Changing an antibody Fv against an EthD domain-containing protein

The starting design is an antibody Fv that sits, mainly through its light chain, on a helix and the neighbouring loops and strands of an EthD domain-containing protein from Alphaproteobacteria. All structures and binding effects described here are predicted by computation, not measured.

Target: MARFTYTILSRATLGQEEEFIDWYSNQHLGDVLQMPGVVSGRLFRLDFQRVYDLDAPQWTLMTIYELEGDDPEAIINSIKAASGSDSMPMSDALSKAGMIQAAGHLIAASG

Starting design: VH: EVQLVQSGAEVKKPGSSVKVSCKASGGTLSESAISWVRQAPGQGLEWMGGIITILGRANYAQKFQGRVTITADESTSTAYMELSSLRSEDTAVYYCARDIISIIRGVVILGSWGQGTLVTVSS VL: NFMLTQPHSVSESPGKTVTISCTRSSGSISGFYVYWYQQRPGSAPTTVIYRNTKRPSGVPDRFSGSIDSSSNSASLTISGLKTEDEADYYCQSWDSIAVAPVFGGGTKLTVL

This is the structural model for those sequences.
Amino acid sequence: MARFTYTILSRATLGQEEEFIDWYSNQHLGDVLQMPGVVSGRLFRLDFQRVYDLDAPQWTLMTIYELEGDDPEAIINSIKAASGSDSMPMSDALSKAGMIQAAGHLIAASG
Amino acid sequence: EVQLVQSGAEVKKPGSSVKVSCKASGGTLSESAISWVRQAPGQGLEWMGGIITILGRANYAQKFQGRVTITADESTSTAYMELSSLRSEDTAVYYCARDIISIIRGVVILGSWGQGTLVTVSS
Amino acid sequence: NFMLTQPHSVSESPGKTVTISCTRSSGSISGFYVYWYQQRPGSAPTTVIYRNTKRPSGVPDRFSGSIDSSSNSASLTISGLKTEDEADYYCQSWDSIAVAPVFGGGTKLTVL
């Protein structure tokens, strides 16, 4: 079984930041953490962002999941397929635009 | 290895409150979630709520919303569950349980359970 | 909201194999993790299976967990039964509507 880090930058619908943070904290993070292949998750209120040479929205939250499995894309696709279904309700406070998602495996670290 | 040690048995009158403690021994509660689960005599396990200690955020089962308060004190590595407006139906053993690297809601136990605290509600 | 249904009791002889079922009444059993807890009389529960199939350190490999999507159930299998395996066993999964864990009703295992 391999480990992957899955990082999301997401943003609130204009004027709904408190509702977005509350929904993510109290519902969405927990729902994703219970899905097969998801090992852990941490949610951060974004304090700083910098993007070079690209127009970027202002993100509200950074989410970091640790995944375990042979295929991180399959796990991520399962999360996407569940999102908005009866089994994983989504909030209108999540902006439909500007989300960034990336996953990678560890190739180097230092102590 | 982290062990959870709970406060001792209590006898309470209807209408009063009880506060049960759950202390981590041999480690810390940092980056842990603590769940509270009760078991009435002869009955199964019932989740009451939980807290992620580093965030200080608690979540409660709908049945107990408004009567239960769950808190944590990182300086003493202790979590607390307070249940108010006690009734005879609240007589149960109350367990704390620790998740390893968890979120606010609902991962009950990858690690350890406390020994349990009997709360008896009688007149 | 859903229920997890377990048999009320099962029994089997030492050295044999027993399987305890945990059937989810609505929604898919395979959509969220299943956990199994052992509770000996007079003792706190302990985790014997987490995340469907994994054993905590110190749990013998004769304990195994599985998921069967076709019957919408999880199973705890105990092979090579020993008298110390006599206990109540609970399954637990996740209710994303209530945003809460749900426990099965429990199964009393008797080793005769």

Binder residues are marked HC (heavy chain) or LC (light chain), and unmarked residues belong to the target. Numbering is sequential along each chain.

LC Tyr33 lies against Gln34, Met35 and Pro36, hydrogen bonding to the backbones of Gln34, Gly37 and Val38. LC Phe32 and LC Trp94 also rest on Gln34. To one side, LC Arg51 meets Val39 and LC Lys54 meets Glu68; to the other, LC Ser96 and LC Ile97 reach the loop carrying Ser87 and Pro89. HC Arg57, HC Ile103 and HC Arg105 contact the helix. This design is the first incumbent, the best so far, from which each mutant is made and against which it is judged.

Glutamine in place of HC Arg105, with histidine in place of HC Val107, is predicted to weaken binding greatly. The arginine hydrogen bonds to the Asn26 backbone, whereas the valine has no stable contact. Shorter glutamine may miss that bond, but the mutant cannot be placed reliably.

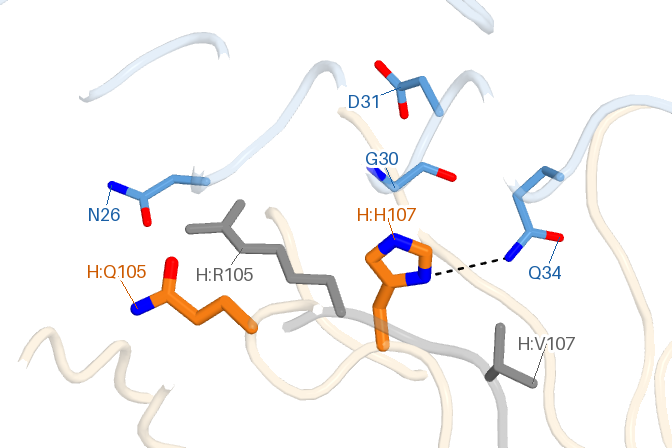
Glutamine replacing HC Arg105 and histidine replacing HC Val107 near Asn26 and Gln34, with old side chains gray, new ones orange and target residues blue. Only one of the repeated predictions is pictured each time, with dashes for its possible hydrogen bonds; some don't hold up in repeat predictions, and the text doesn't count them.

With asparagine in place of LC Lys54 and arginine in place of LC Ser96, the mutant underperforms badly in silico. Its position is uncertain, but neutral asparagine cannot keep the salt bridge to Glu68, and arginine may crowd the space where serine touches Asp31 and bonds to the Ser87 backbone.

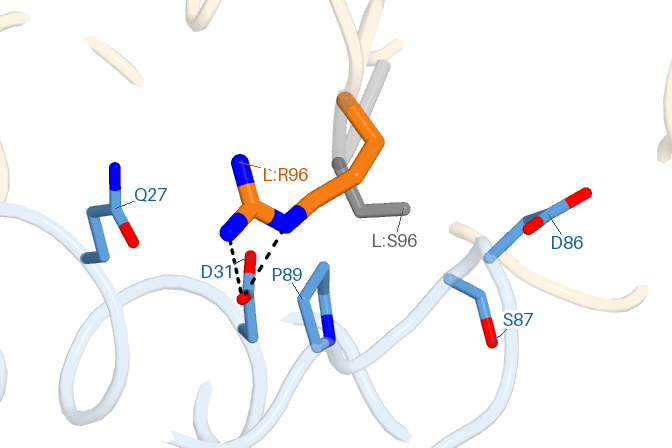
Arginine replacing LC Ser96, near Asp31, Asp86 and Ser87.

Histidine in place of LC Arg51 and aspartate in place of LC Ser96 are expected to make a much weaker binder. No dependable pose emerges. Histidine may fall short of arginine's hydrogen bond to the Val39 backbone, and aspartate could repel Asp31.

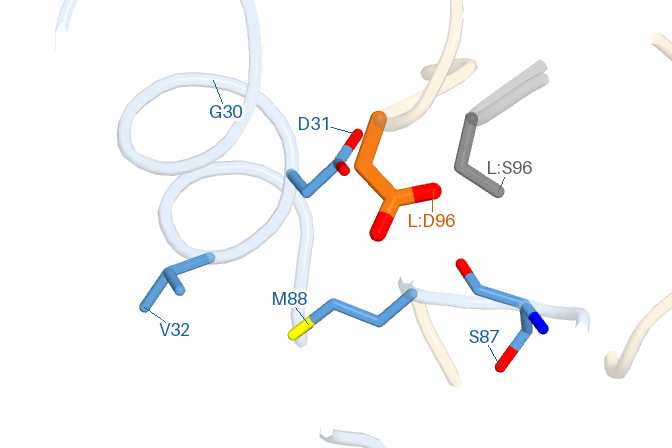
Aspartate replacing LC Ser96, overlaid on the incumbent's pose beside Asp31 and Ser87.

Glycine in place of HC Ser102, together with phenylalanine in place of LC Ile97, is predicted to strengthen binding. The aromatic ring keeps isoleucine's contact with Pro89 and extends to Asp86, while glycine grazes Gln34 where serine had no lasting contact. Broader packing is a plausible cause, though neither change is tested alone. Both enter the incumbent.

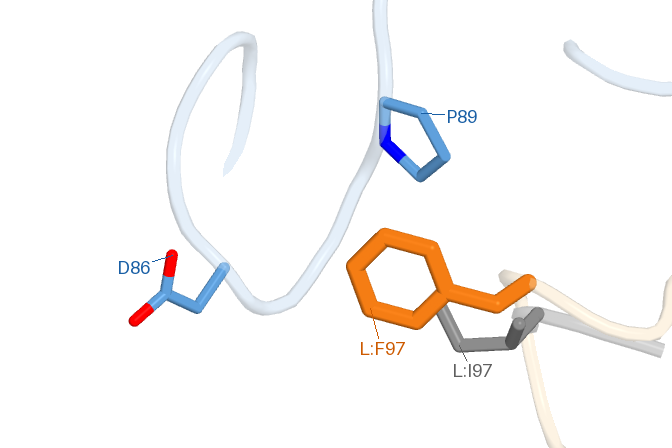
Phenylalanine replacing LC Ile97, with Asp86 and Pro89.

A mutant with glutamate in place of HC Ile54 and leucine in place of HC Asn59 underperforms severely in silico. Neither original residue touches the target consistently, and the new pose is unresolved, so contacts do not explain the result.

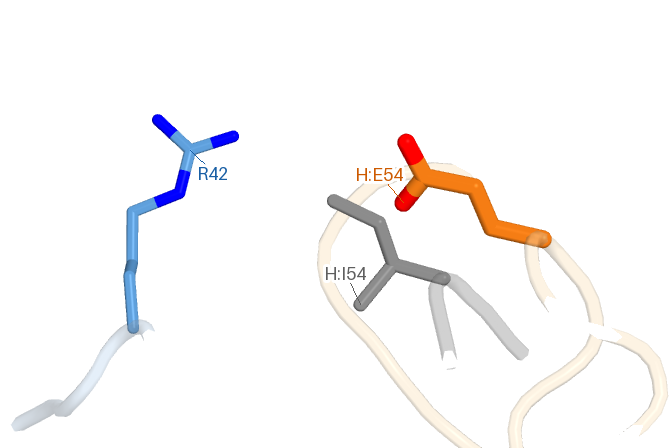
Glutamate replacing HC Ile54, overlaid on the incumbent's pose with Arg42.

Tyrosine in place of LC Asn52 and glutamine in place of LC Val99 leave predicted binding about the same. Tyrosine packs against Pro36, which asparagine only brushed, and glutamine keeps the Gln27 contact while hydrogen bonding to Asp31. However, the LC Ser96 backbone loses its bond to Gln27, perhaps offsetting these gains. Neither change is kept.

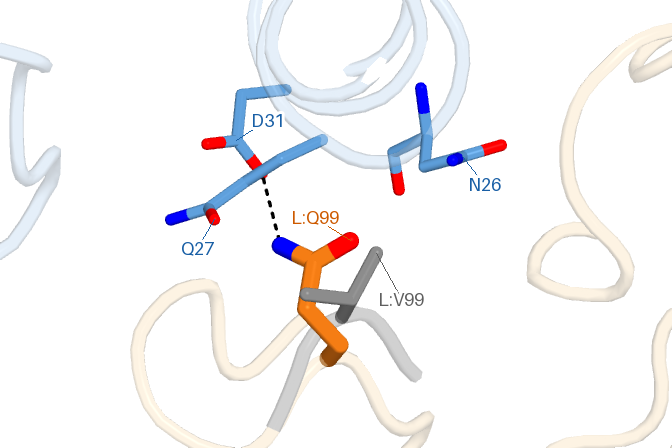
Glutamine replacing LC Val99, among Asn26, Gln27 and Asp31.

Putting asparagine in place of HC Gly102 and leucine in place of LC Arg51 is predicted to weaken binding sharply. Leucine's side chain cannot donate arginine's hydrogen bond to Val39, and asparagine may fit poorly where glycine approaches Gln34. Without a trustworthy pose, both remain inferences.

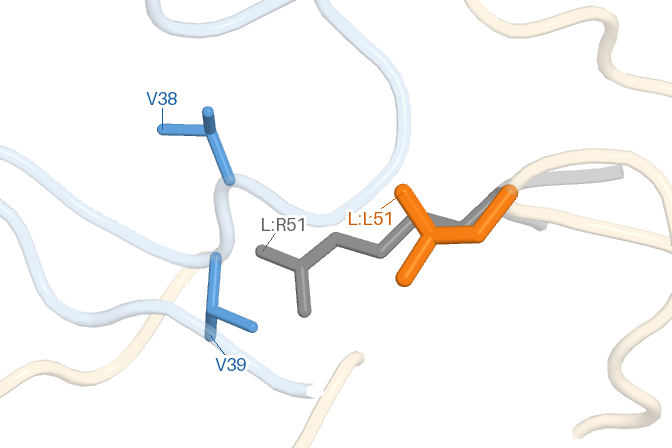
Leucine replacing LC Arg51, beside Val38 and Val39.

Serine in place of HC Arg105, aspartate in place of LC Gly31 and arginine in place of LC Phe32 give what is expected to be a far weaker binder. In the incumbent, HC Arg105 now leans on Arg42, the glycine skims Gln34 through Pro36, and the phenylalanine covers Gln34, Met35 and Ser87. Charges may suit this uncharged patch poorly, although the mutant's own contacts are unclear.

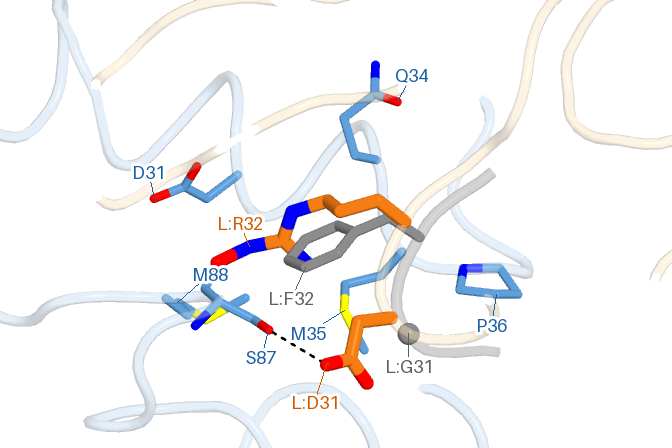
Arginine replacing LC Phe32 and aspartate replacing LC Gly31, near Gln34, Met35 and Ser87.

Combining phenylalanine in place of LC Tyr33 with serine in place of LC Phe97 underperforms by a wide margin in silico. The first change removes the hydroxyl that probably bonds to the Gly37 and Val38 backbones; the second removes the ring lying on Asp86 and Pro89. Either loss could explain why no convincing pose is found.

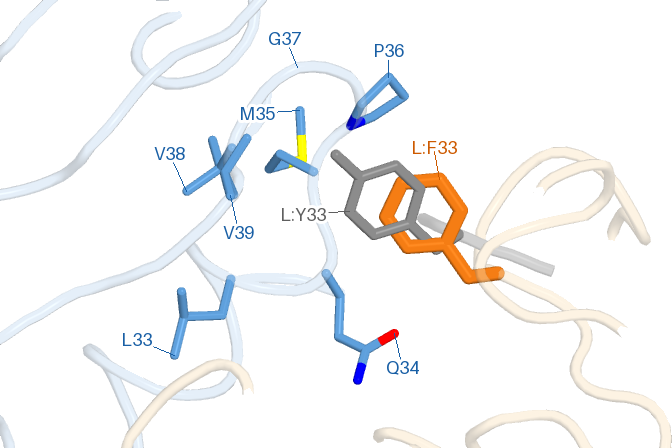
Phenylalanine replacing LC Tyr33, along Leu33 through Val39.

Glycine in place of HC Arg105, lysine in place of LC Phe32 and arginine in place of LC Val99 are predicted to weaken binding greatly. The original residues pack against Arg42, the patch around Met35, and Gln27, respectively. A looser heavy-chain loop and flexible, charged light-chain side chains may lose that fit, but the new arrangement is undetermined.

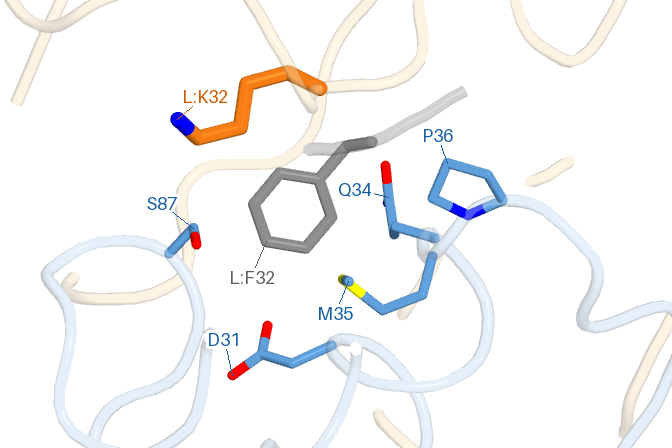
Lysine replacing LC Phe32, near Gln34, Met35 and Ser87.

With glutamine in place of HC Ile101, phenylalanine in place of LC Tyr33 and threonine in place of LC Trp94, a much weaker binder is expected. The tyrosine hydroxyl is again absent, as is the indole that bonds to Asp31 and rests on Gln34. The isoleucine bonds to Gln34 through its backbone, which glutamine could also do, but the pose is too doubtful to tell.

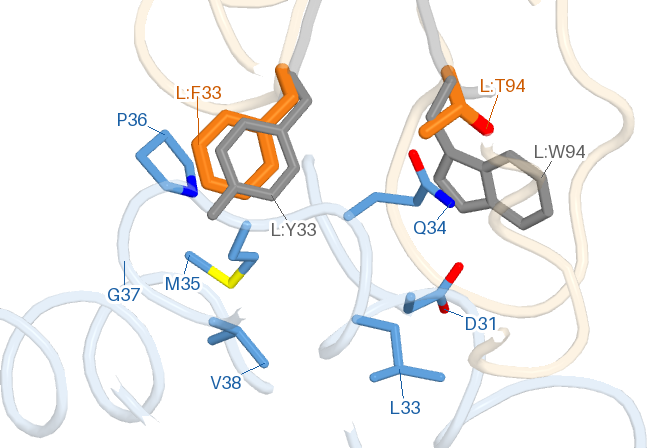
Phenylalanine replacing LC Tyr33 and threonine replacing LC Trp94, overlaid on the incumbent's pose with Asp31, Gln34 and Gly37.

The mutant carrying leucine in place of HC Ile101, threonine in place of LC Ser30 and leucine in place of LC Tyr33 underperforms heavily in silico. It has no reliable placement. The first two changes are conservative, and the serine only brushes Pro36, so suspicion falls on losing tyrosine's ring and hydroxyl.

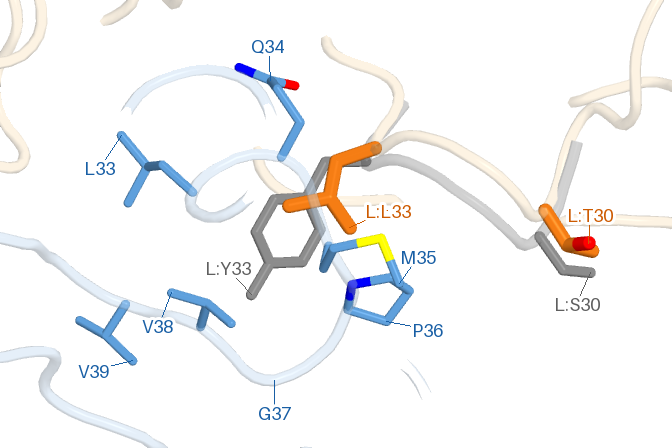
Leucine replacing LC Tyr33 and threonine replacing LC Ser30, along Leu33 through Val39.

Isoleucine in place of LC Gly31 and tyrosine in place of LC Val99 are expected to make a stronger binder. Isoleucine trades glycine's faint contacts for packing on Ser87. Tyrosine spreads across Asn26, Gln27 and Gly30, where valine met only Gln27, and LC Phe97 gains contact with Met88. Lacking a side chain, Gly30 plausibly leaves room for a ring against the helix. Both changes join the incumbent and share the credit.

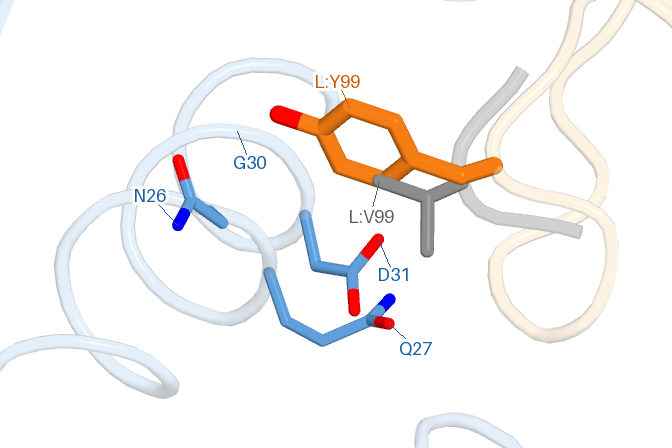
Tyrosine replacing LC Val99, with Asn26, Gln27 and Gly30.

Serine in place of HC Arg105, paired with threonine in place of LC Tyr33, is predicted to weaken binding. By now the arginine has no persistent contact, and serine makes none. Threonine keeps the backbone bond and packing with Gln34 but loses tyrosine's hold on Met35 through Val38, probably because it is too short. LC Phe32 picks up Asp31, while LC Phe97 loses Met88.

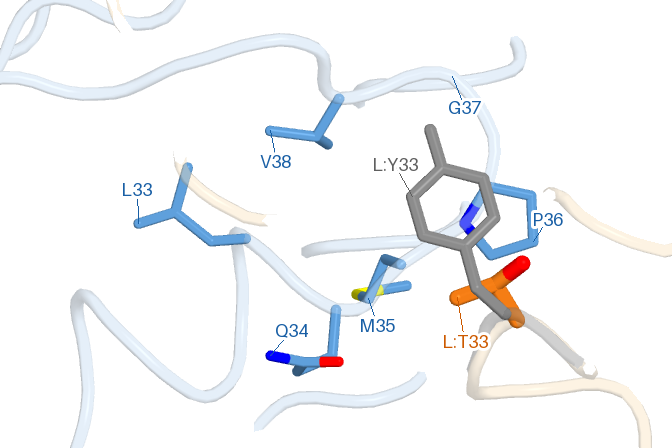
Threonine replacing LC Tyr33, along Leu33 through Val38.

With tyrosine in place of HC Arg105, aspartate in place of LC Thr53 and arginine in place of LC Lys54, the mutant outperforms the incumbent in silico. The new arginine preserves the salt bridge to Glu68, and the other two positions lack stable target contacts before and after. The contacts thus leave the gain unexplained. All three changes are kept.

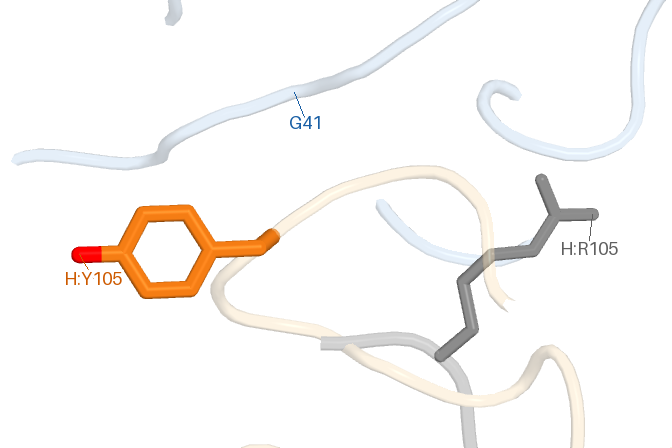
Tyrosine replacing HC Arg105, with Gly41 drawn and the earlier binder overlaid on the new pose.

Glycine in place of HC Tyr105 and lysine in place of LC Phe32 are predicted to weaken binding severely. Lysine still touches Gln34 and Met35 and adds hydrogen bonds to the Asp31 and Ser87 backbones, while LC Tyr35 gains a bond to Gln34 and LC Ser96 one to Asp31. Yet LC positions 32, 96 and 97 all lose Met88, and LC Phe97 also loses Ser87. New polar bonds seem not to repay the lost packing, although glycine may also loosen its loop.

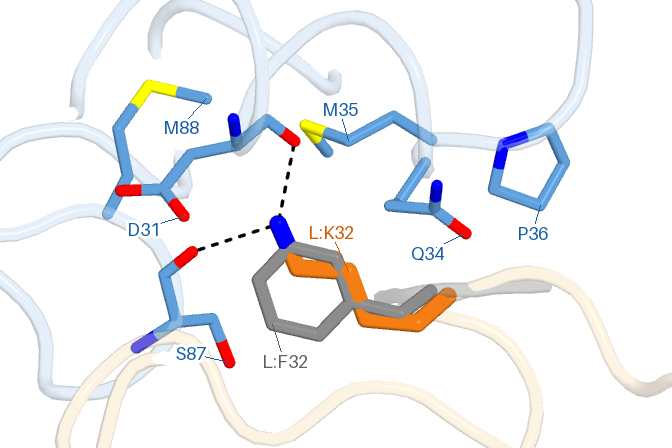
Lysine replacing LC Phe32, with Asp31, Ser87 and Met88.

The best design overall carries HC Gly102, HC Tyr105, LC Ile31, LC Asp53, LC Arg54, LC Phe97 and LC Tyr99. It far outperforms the starting design in silico, and its interface is predicted with moderate confidence.

Final design: VH: EVQLVQSGAEVKKPGSSVKVSCKASGGTLSESAISWVRQAPGQGLEWMGGIITILGRANYAQKFQGRVTITADESTSTAYMELSSLRSEDTAVYYCARDIIGIIYGVVILGSWGQGTLVTVSS VL: NFMLTQPHSVSESPGKTVTISCTRSSGSISIFYVYWYQQRPGSAPTTVIYRNDRRPSGVPDRFSGSIDSSSNSASLTISGLKTEDEADYYCQSWDSFAYAPVFGGGTKLTVL

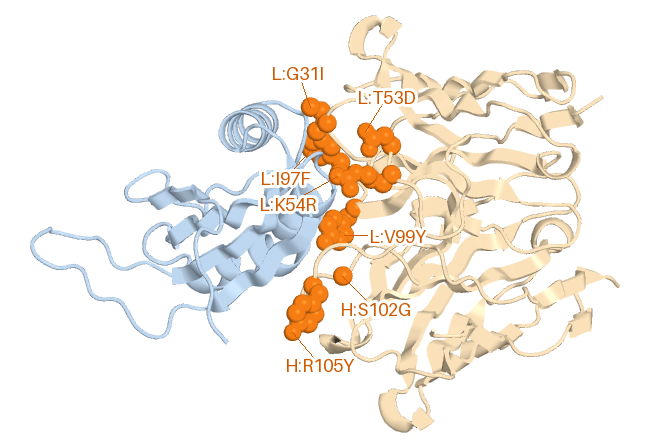
The final complex, with the target pale blue, the binder pale orange and side chains that differ from the start as orange spheres.

For this target, the predictions favor an aromatic light-chain surface: LC Tyr33 along Gln34 through Val38, LC Phe32 against Met35 and Met88, and LC Trp94 at Asp31 and Gln34. They also favor broad packing nearby, with LC Phe97 on Asp86 through Pro89, LC Tyr99 on the helix and LC Ile31 on Ser87. Polar support comes from a long hydrogen-bond donor at LC 51 for the Val39 backbone, a positive charge at LC 54 for Glu68, a small serine at LC 96, and HC Arg57, never varied, at Asn26.

The predictions disfavor charge at LC 32 or LC 96, shortening LC Arg51, and removing the ring or hydroxyl of LC Tyr33. Extra hydrogen bonds appear to be poor compensation for losing Met88. Because every mutant combines changes, each of these single-position preferences remains an inference.